The target is a bacterial malonyl-[acyl-carrier protein] O-methyltransferase: MDIDWDDAADTFDREPDHGLRDPVVRTAWDERLGGWLPDRPGDLLDLGCGTGSLSLLAAERGFRVTGVDLSPRMTERARAKLAGTGAEVLTGDAARPPVEGRAFDVVLARHVVWALPDHEAALRHWWSLLRPGGRLVLVEGVWGGTGIPAERLTAALAQLNAEPRYERLSGDARLWGREVDDERYVVVATAP

The starting binder is a 63-residue miniprotein: MSEEKKEKLKKLVEKFPEIAGEFLFDNGIDPKNIDDDDVELALDFFENMFQYQGIKAEEILEE

The predicted pose of the binder on its target:
Amino acid sequence: MDIDWDDAADTFDREPDHGLRDPVVRTAWDERLGGWLPDRPGDLLDLGCGTGSLSLLAAERGFRVTGVDLSPRMTERARAKLAGTGAEVLTGDAARPPVEGRAFDVVLARHVVWALPDHEAALRHWWSLLRPGGRLVLVEGVWGGTGIPAERLTAALAQLNAEPRYERLSGDARLWGREVDDERYVVVATAP
Amino acid sequence: MSEEKKEKLKKLVEKFPEIAGEFLFDNGIDPKNIDDDDVELALDFFENMFQYQGIKAEEILEE
């Protein structure tokens, strides 16, 4: 018997059509993003941007968005979704993004750090891309043995003398389209 | 779309149902309406994840 995508969706959650296509989920992410990002829009780097869902929300808030993803198929979809926003989408390695000589007001990454082989090196590099007063916004979690615990991420950031603000997200079912019982969180750190 | 790619994806979904669910969620993909481009995107997602971990999907799928 073959397994299809419906079975995968049921395993991960109980509702199909999740993610930012659901207006309740989109509104929740937009509200949360508004609280993490600075009030004055600036330059935002979206690392591991995928098909550009968070990039779109940031662009709609007036940020000048640069998205980076390793997959050319992801970046192609992101360019289509972000058409008309002025956002730039690059195919490249999120750990060492192809943005040499540039600096940003926000570096945003959702569900990327957990997959990287050297969290500390990537975080150090990303930290160096921030302007003074710029923010690193990291959305991560632990799902069925996959992911990165908040304690490990905050310890890595402490080595950069970053003073991260932690916020647990698991309790906000709107973000996930259902109640979840695993660890999901955001860490926000401001560069001096 | 080759049947080999669809079969590879089915095996990956079976082995990593939580990761597959994250992919659908992050990309707003309706599991009841997955087209050939979605299959290619899903394969790219798994390959990128494995590339960062220093493994190949074929090594994971060998039995």

The binder has three helices. Helix 1 and the loop after helix 2 gather around target Trp5, near the target's N-terminus. Helix 2 lies along target Thr51, Arg110, His111, Trp143 and Trp176, while helix 3 runs from target Arg73 and Arg77 past Leu70 to Trp114. All structures and binding effects here are computed rather than measured, and they may be mistaken.

Each round mutates the best design so far, called the parent. Mutated positions always belong to the binder.

## Round 1: position 44

Asp44→His, in helix 3, ranks lower than the parent. The aspartate hydrogen-bonds to target Ser71 and forms a salt bridge with target Arg73. With histidine the complex cannot be placed reliably, so its contacts are unknown. Losing the negative charge beside the arginine is a plausible cause. Asp44 stays.

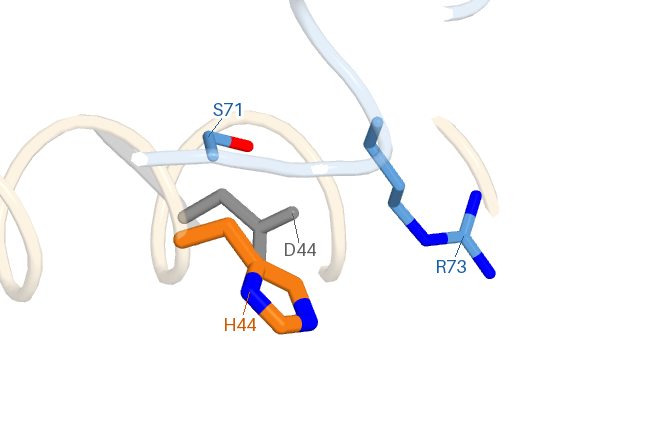
Asp44→His with target Ser71 and Arg73, showing the old side chain in gray, the new one in orange and target residues in blue. Throughout, dashed lines are the polar contacts of just the one model drawn; some don't hold up in repeat predictions, and the text doesn't count them.

## Round 2: position 24

Leu24→Tyr, in helix 2, is predicted to be neutral. Leucine rests against target Trp5, whereas tyrosine finds no consistent partner, and binder Leu9 and Ile34 also lose that tryptophan. New contacts, including a salt bridge from binder Glu22 to target Arg178, may compensate. The parent is unchanged.

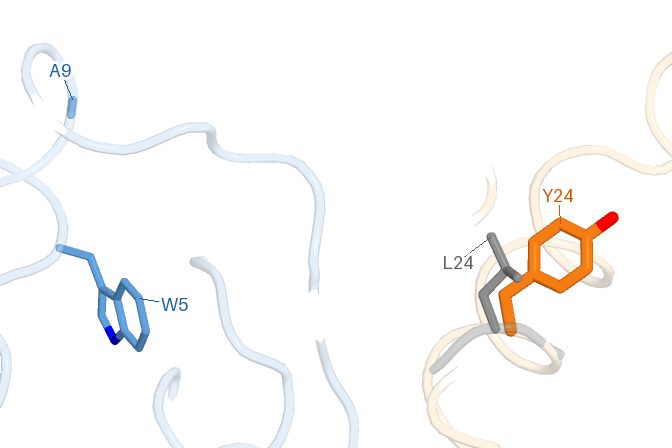
Leu24→Tyr with target Trp5 and Ala9.

## Round 3: position 34

With Ile34→Met, in the loop before helix 3, the modelled interface improves greatly. Both side chains lie against target Trp5, and the gains appear in helix 2: binder Glu22 pairs with target Arg178, Phe25 reaches target Gly177, and Asp26 makes a backbone hydrogen bond with target Ser53. Perhaps the flexible, unbranched methionine lets the binder settle better, though the contacts do not establish this. Met34 is carried forward.

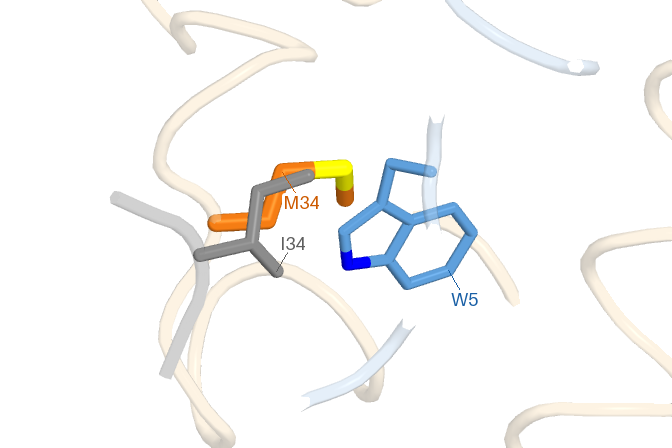
Ile34→Met with target Trp5.

## Round 4: position 48

Asn48→Ser, in helix 3, is superior by the score. Serine keeps the contact with target Leu70, while binder Gln51 joins it there and Leu41 reaches target Thr51. Helix 2 gives up some contact with target Arg110 and Trp143. The smaller side chain may allow helix 3 to sit closer, and it enters the parent.

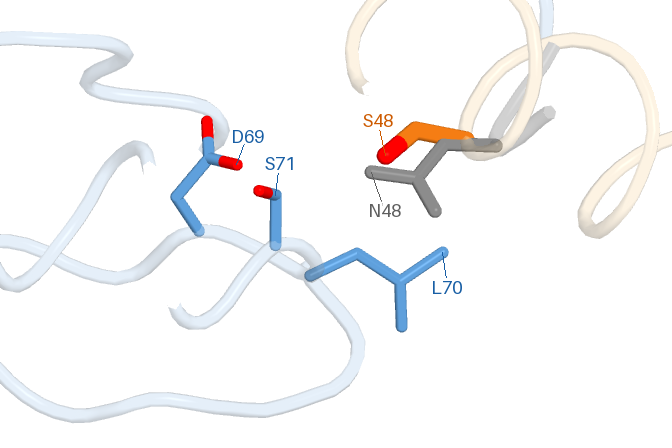
Asn48→Ser with target Asp69, Leu70 and Ser71.

## Round 5: positions 13, 18, 21 and 26

The predicted effect of Val13→Ile + Glu18→Asp + Gly21→Lys + Asp26→Glu is positive. In helix 1, Ile13 keeps target Trp5 but loses Ile3. In helix 2, Asp18 keeps target Trp143 but loses Ala9.

Where glycine offered almost nothing, Lys21 hydrogen-bonds to the backbone of target Thr11 and lies against Phe12 and Arg178, despite sharing the arginine's charge. Glu26 retains the hydrogen bonds to target Ser53 and His111, but here touches Arg110 without a salt bridge. No single mutation can be credited, and all four are kept.

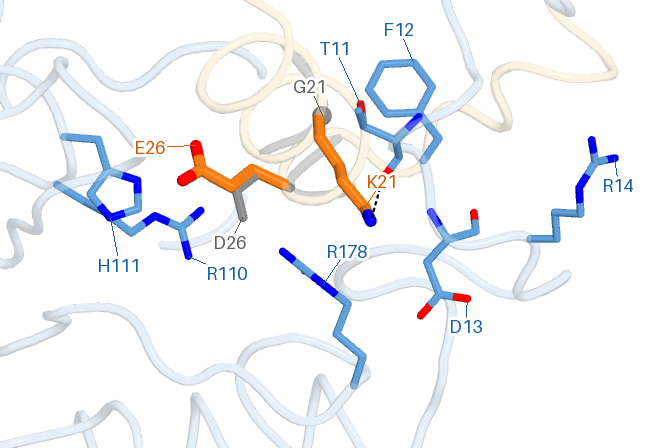
Asp26→Glu and Gly21→Lys with target Thr11, Phe12, Asp13, Arg14, Arg110, His111 and Arg178.

## Round 6: positions 22 and 27

Glu22→Met + Asn27→Glu, both in helix 2, is predicted to be beneficial. Position 22 gives up salt bridges to target Arg178 and Arg184, and methionine instead nestles among target His111, Trp143, Trp176 and Arg184. Glu27, like the asparagine, touches and hydrogen-bonds to target Thr51. A nonpolar side chain would suit the aromatic surroundings of position 22, but the two effects cannot be separated. Both mutations pass into the parent.

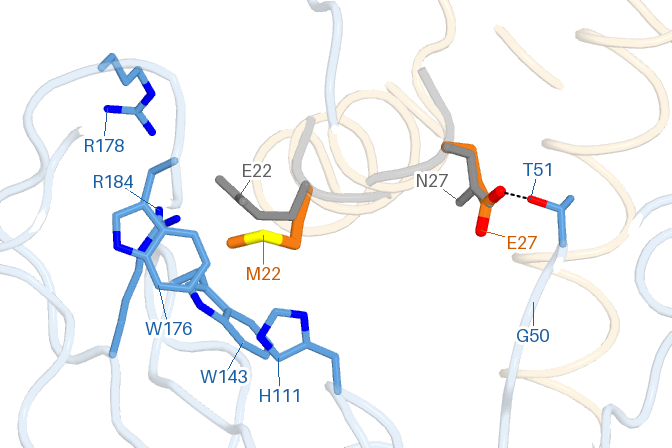
Glu22→Met and Asn27→Glu with target Gly50, Thr51, His111, Trp143, Trp176, Arg178 and Arg184.

## Round 7: positions 13, 23, 31 and 33

Ile13→Phe + Phe23→Tyr + Pro31→Tyr + Asn33→Phe is inferior by the score. Phe13 trades target Ile3 for Phe12 while keeping Trp5, and Tyr23 stays on target Met74. In the loop, Phe33 leans on target Met1, and Tyr31 reaches target Trp5, Ala8, Phe12 and Asp13.

However, the backbone hydrogen bond from Pro31 to target Ile3 disappears, and binder Lys6, Leu9 and Lys10 lose target Met1. The added rings may displace the target's N-terminus. None is kept.

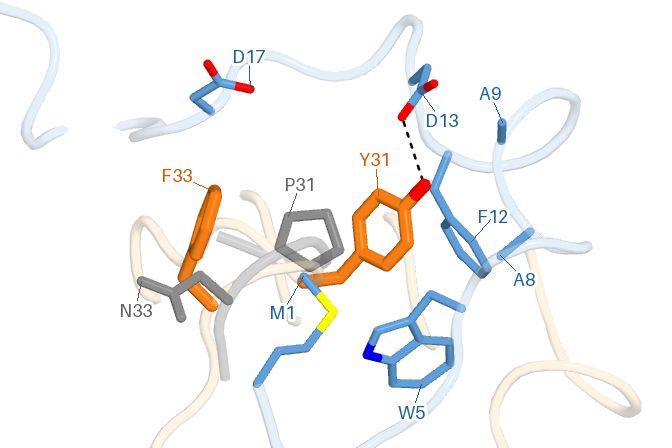
Pro31→Tyr and Asn33→Phe with target Met1, Trp5, Ala8, Ala9, Phe12, Asp13 and Asp17.

## Round 8: position 30

With Asp30→Pro, in the same loop, the modelled interface deteriorates sharply. Aspartate only grazes target Pro16 and Asp17, whereas proline contacts target Ile3 and Trp5. The binder shifts as a whole, bringing its Phe23 against target His111, Trp114 and Trp143, while helix 1 loses contacts with target Met1 and Trp5. Proline restricts the backbone and probably reshapes the loop. Asp30 remains.

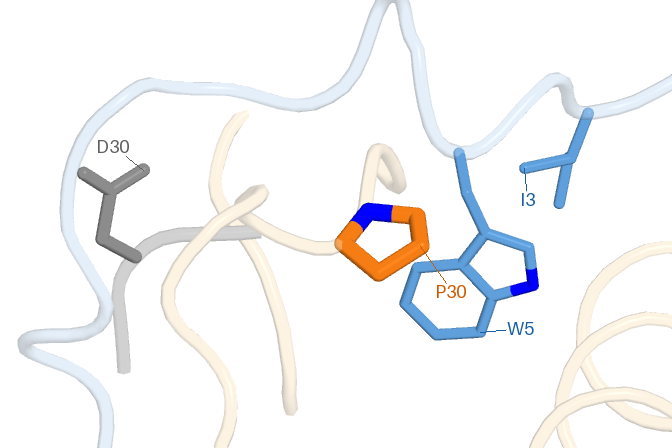
Asp30→Pro with target Ile3 and Trp5, the old binder laid onto the new pose.

## Round 9: position 52

Tyr52→Ser, in helix 3, ranks far lower. Tyrosine fits against target Leu70 and Leu116 and hydrogen-bonds to the backbone of target Ala94. Serine keeps a hydroxyl but makes only glancing contact. The site apparently needs the ring's nonpolar surface, its reach, or both, and the parent retains Tyr52.

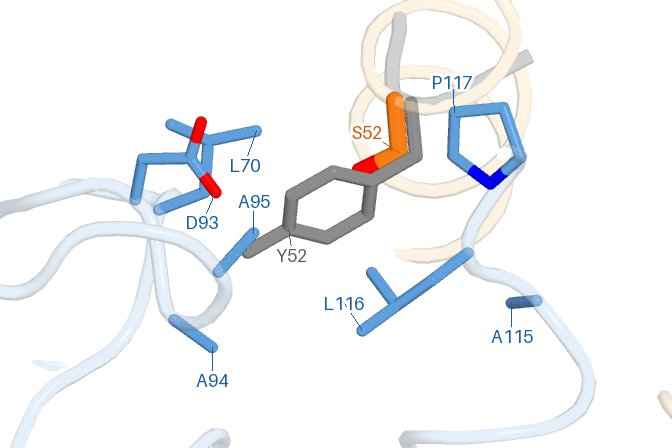
Tyr52→Ser with target Leu70, Asp93, Ala94, Ala95, Ala115, Leu116 and Pro117.

## Round 10: position 34

Met34→Phe is predicted to be deleterious. In the current parent, this loop residue forms a backbone hydrogen bond with target Met1. Phenylalanine loses it and lies against target Trp5, the binder moves, and helix 1 lets go of target Met1. Since isoleucine also trailed methionine, flexibility may matter more here than hydrophobicity alone. Met34 stays.

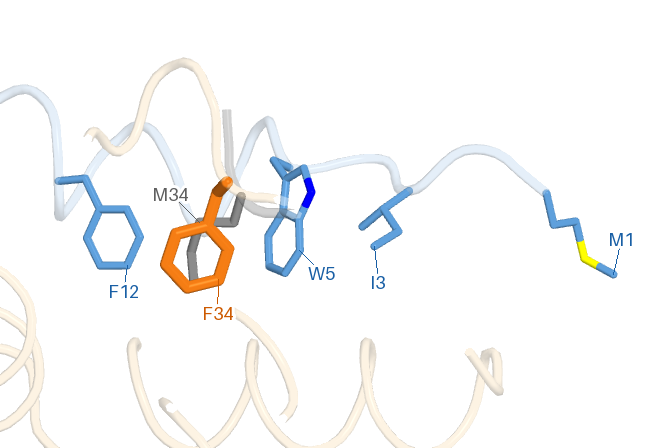
Met34→Phe with target Met1, Ile3, Trp5 and Phe12.

## Round 11: position 25

For Phe25→Ile, in helix 2, the predicted effect is negative. Phenylalanine spans target Gly19, Val25, Leu175, Trp176 and Gly177, and its backbone hydrogen-bonds to that of Gly19. Isoleucine holds only Trp176, suggesting that a shorter, branched side chain cannot cover this broad patch. Phe25 is retained.

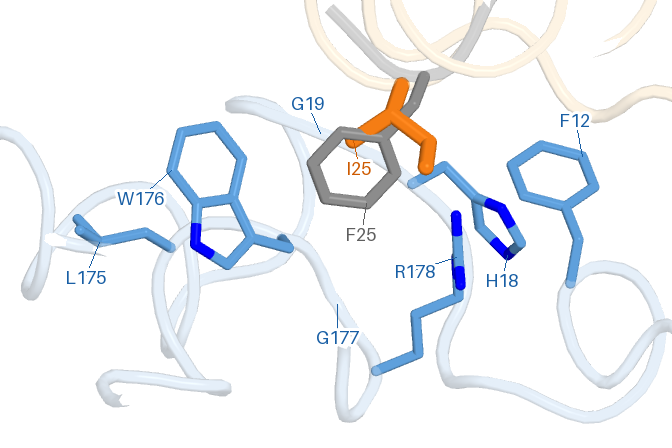
Phe25→Ile with target Phe12, His18, Gly19, Leu175, Trp176, Gly177 and Arg178.

## Round 12: positions 21, 25, 40 and 53

Lys21→Glu + Phe25→Ile + Glu40→Asp + Gln53→Arg ranks lower. Position 21 leaves target Trp5 for Met1 and a salt bridge with Arg178. In helix 3, Asp40 preserves the salt bridge to target Arg73, and Arg53 hydrogen-bonds to the backbone of target Trp114, which glutamine only brushed.

Meanwhile the binder is repositioned, Ile25 hardly reaches its patch, and Met22 loses target His111. Phe25→Ile was unfavorable alone and may account for the result, leaving the other three unresolved. The set is discarded.

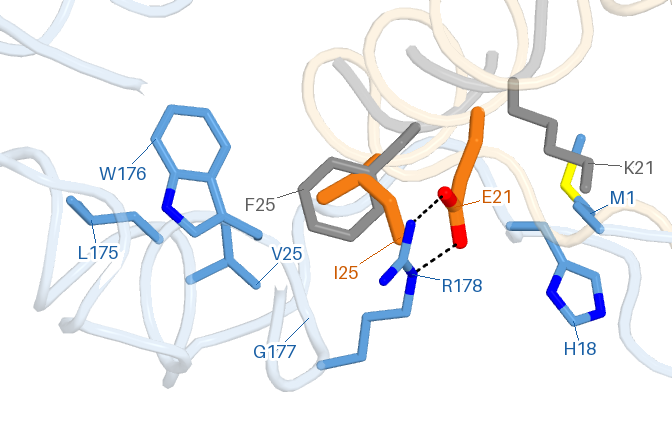
Phe25→Ile and Lys21→Glu with target Met1, His18, Val25, Leu175, Trp176, Gly177 and Arg178.

## Round 13: positions 37 and 49

Asp37→Asn + Met49→Leu, both in helix 3, ranks level with the parent. Position 37 is only marginally near target Arg77 in either form, so its charge may matter little. Leu49 keeps methionine's contact with target Trp114 and adds Ala115, as might be expected of a similar nonpolar side chain. Neither is adopted.

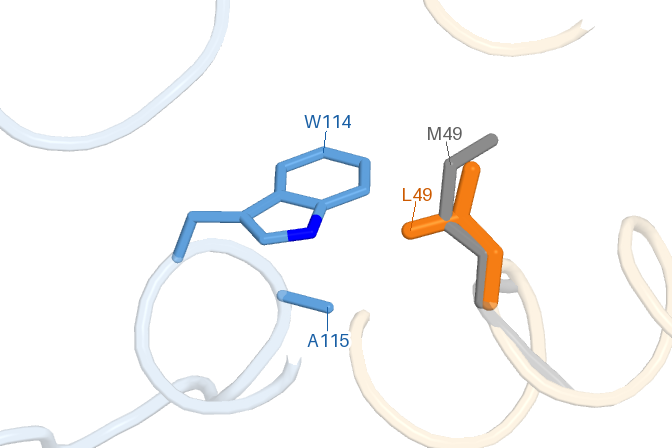
Met49→Leu with target Trp114 and Ala115.

## Round 14: position 18

Asp18→Glu, which restores the starting residue in helix 2, is predicted to be neutral. Glutamate keeps target Trp143, adds Gly144 and forms a salt bridge with Arg178, but it also approaches the negative charge of target Asp182. Attraction and repulsion may cancel. Asp18 remains.

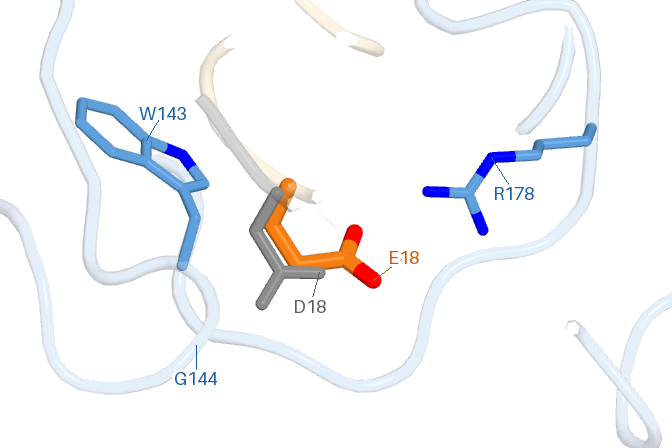
Asp18→Glu with target Trp143, Gly144 and Arg178.

## Round 15: position 27

Glu27→Phe, in helix 2, is inferior by the score. The ring touches target Thr51 and Met74, and the backbone hydrogen-bonds to target Arg21. However, the hydrogen bond to Thr51, which both asparagine and glutamate made, is gone, and binder Ile19 loses target Trp143 and Thr146. A polar side chain seems better suited here, and Glu27 stays.

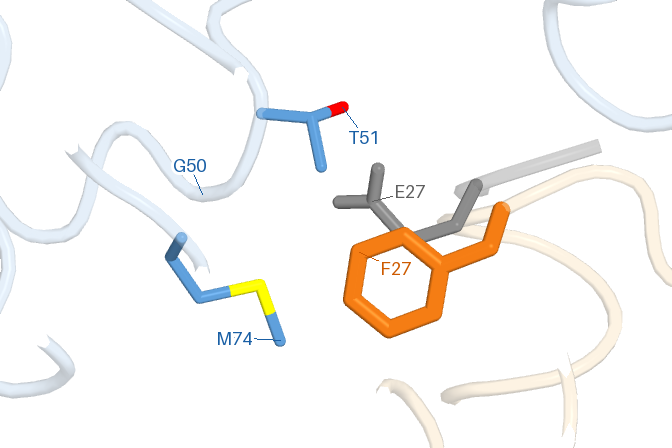
Glu27→Phe with target Gly50, Thr51 and Met74.

## The final design and its site

The best design is the parent from round 6: MSEEKKEKLKKLIEKFPDIAKMFLFEEGIDPKNMDDDDVELALDFFESMFQYQGIKAEEILEE

It carries Val13→Ile + Glu18→Asp + Gly21→Lys + Glu22→Met + Asp26→Glu + Asn27→Glu + Ile34→Met + Asn48→Ser. It ranks far higher than the start, and its interface is predicted with confidence.

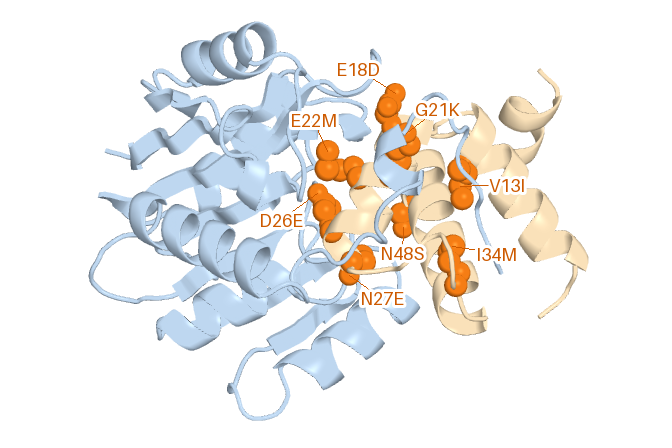
The whole final complex, with the target in pale blue, the binder in pale orange and side chains that differ from the start as orange spheres.

The predictions favor two aromatic anchors on the binder: Phe25 across the patch around target Trp176, and Tyr52 against target Leu70 and Leu116. They also favor flexible methionine at 34, by the target's N-terminus, and small serine at 48. Met22 fits among the target's aromatic residues, although it was never tested alone.

The preferred polar contacts are an acid at 44 for target Ser71 and Arg73, and a hydrogen-bonding side chain at 27 for target Thr51. Binder Glu26 and Glu40 add modelled salt bridges to target Arg110 and Arg73. Positions 18, 24, 37 and 49 tolerate the substitutions tried.

The predictions argue against shrinking either anchor, and against placing proline at 30 or adding rings to that loop, changes that coincide with helix 1 losing target Met1. A new contact or salt bridge is not enough by itself, so the favored binder is one that preserves the fit of all three helices.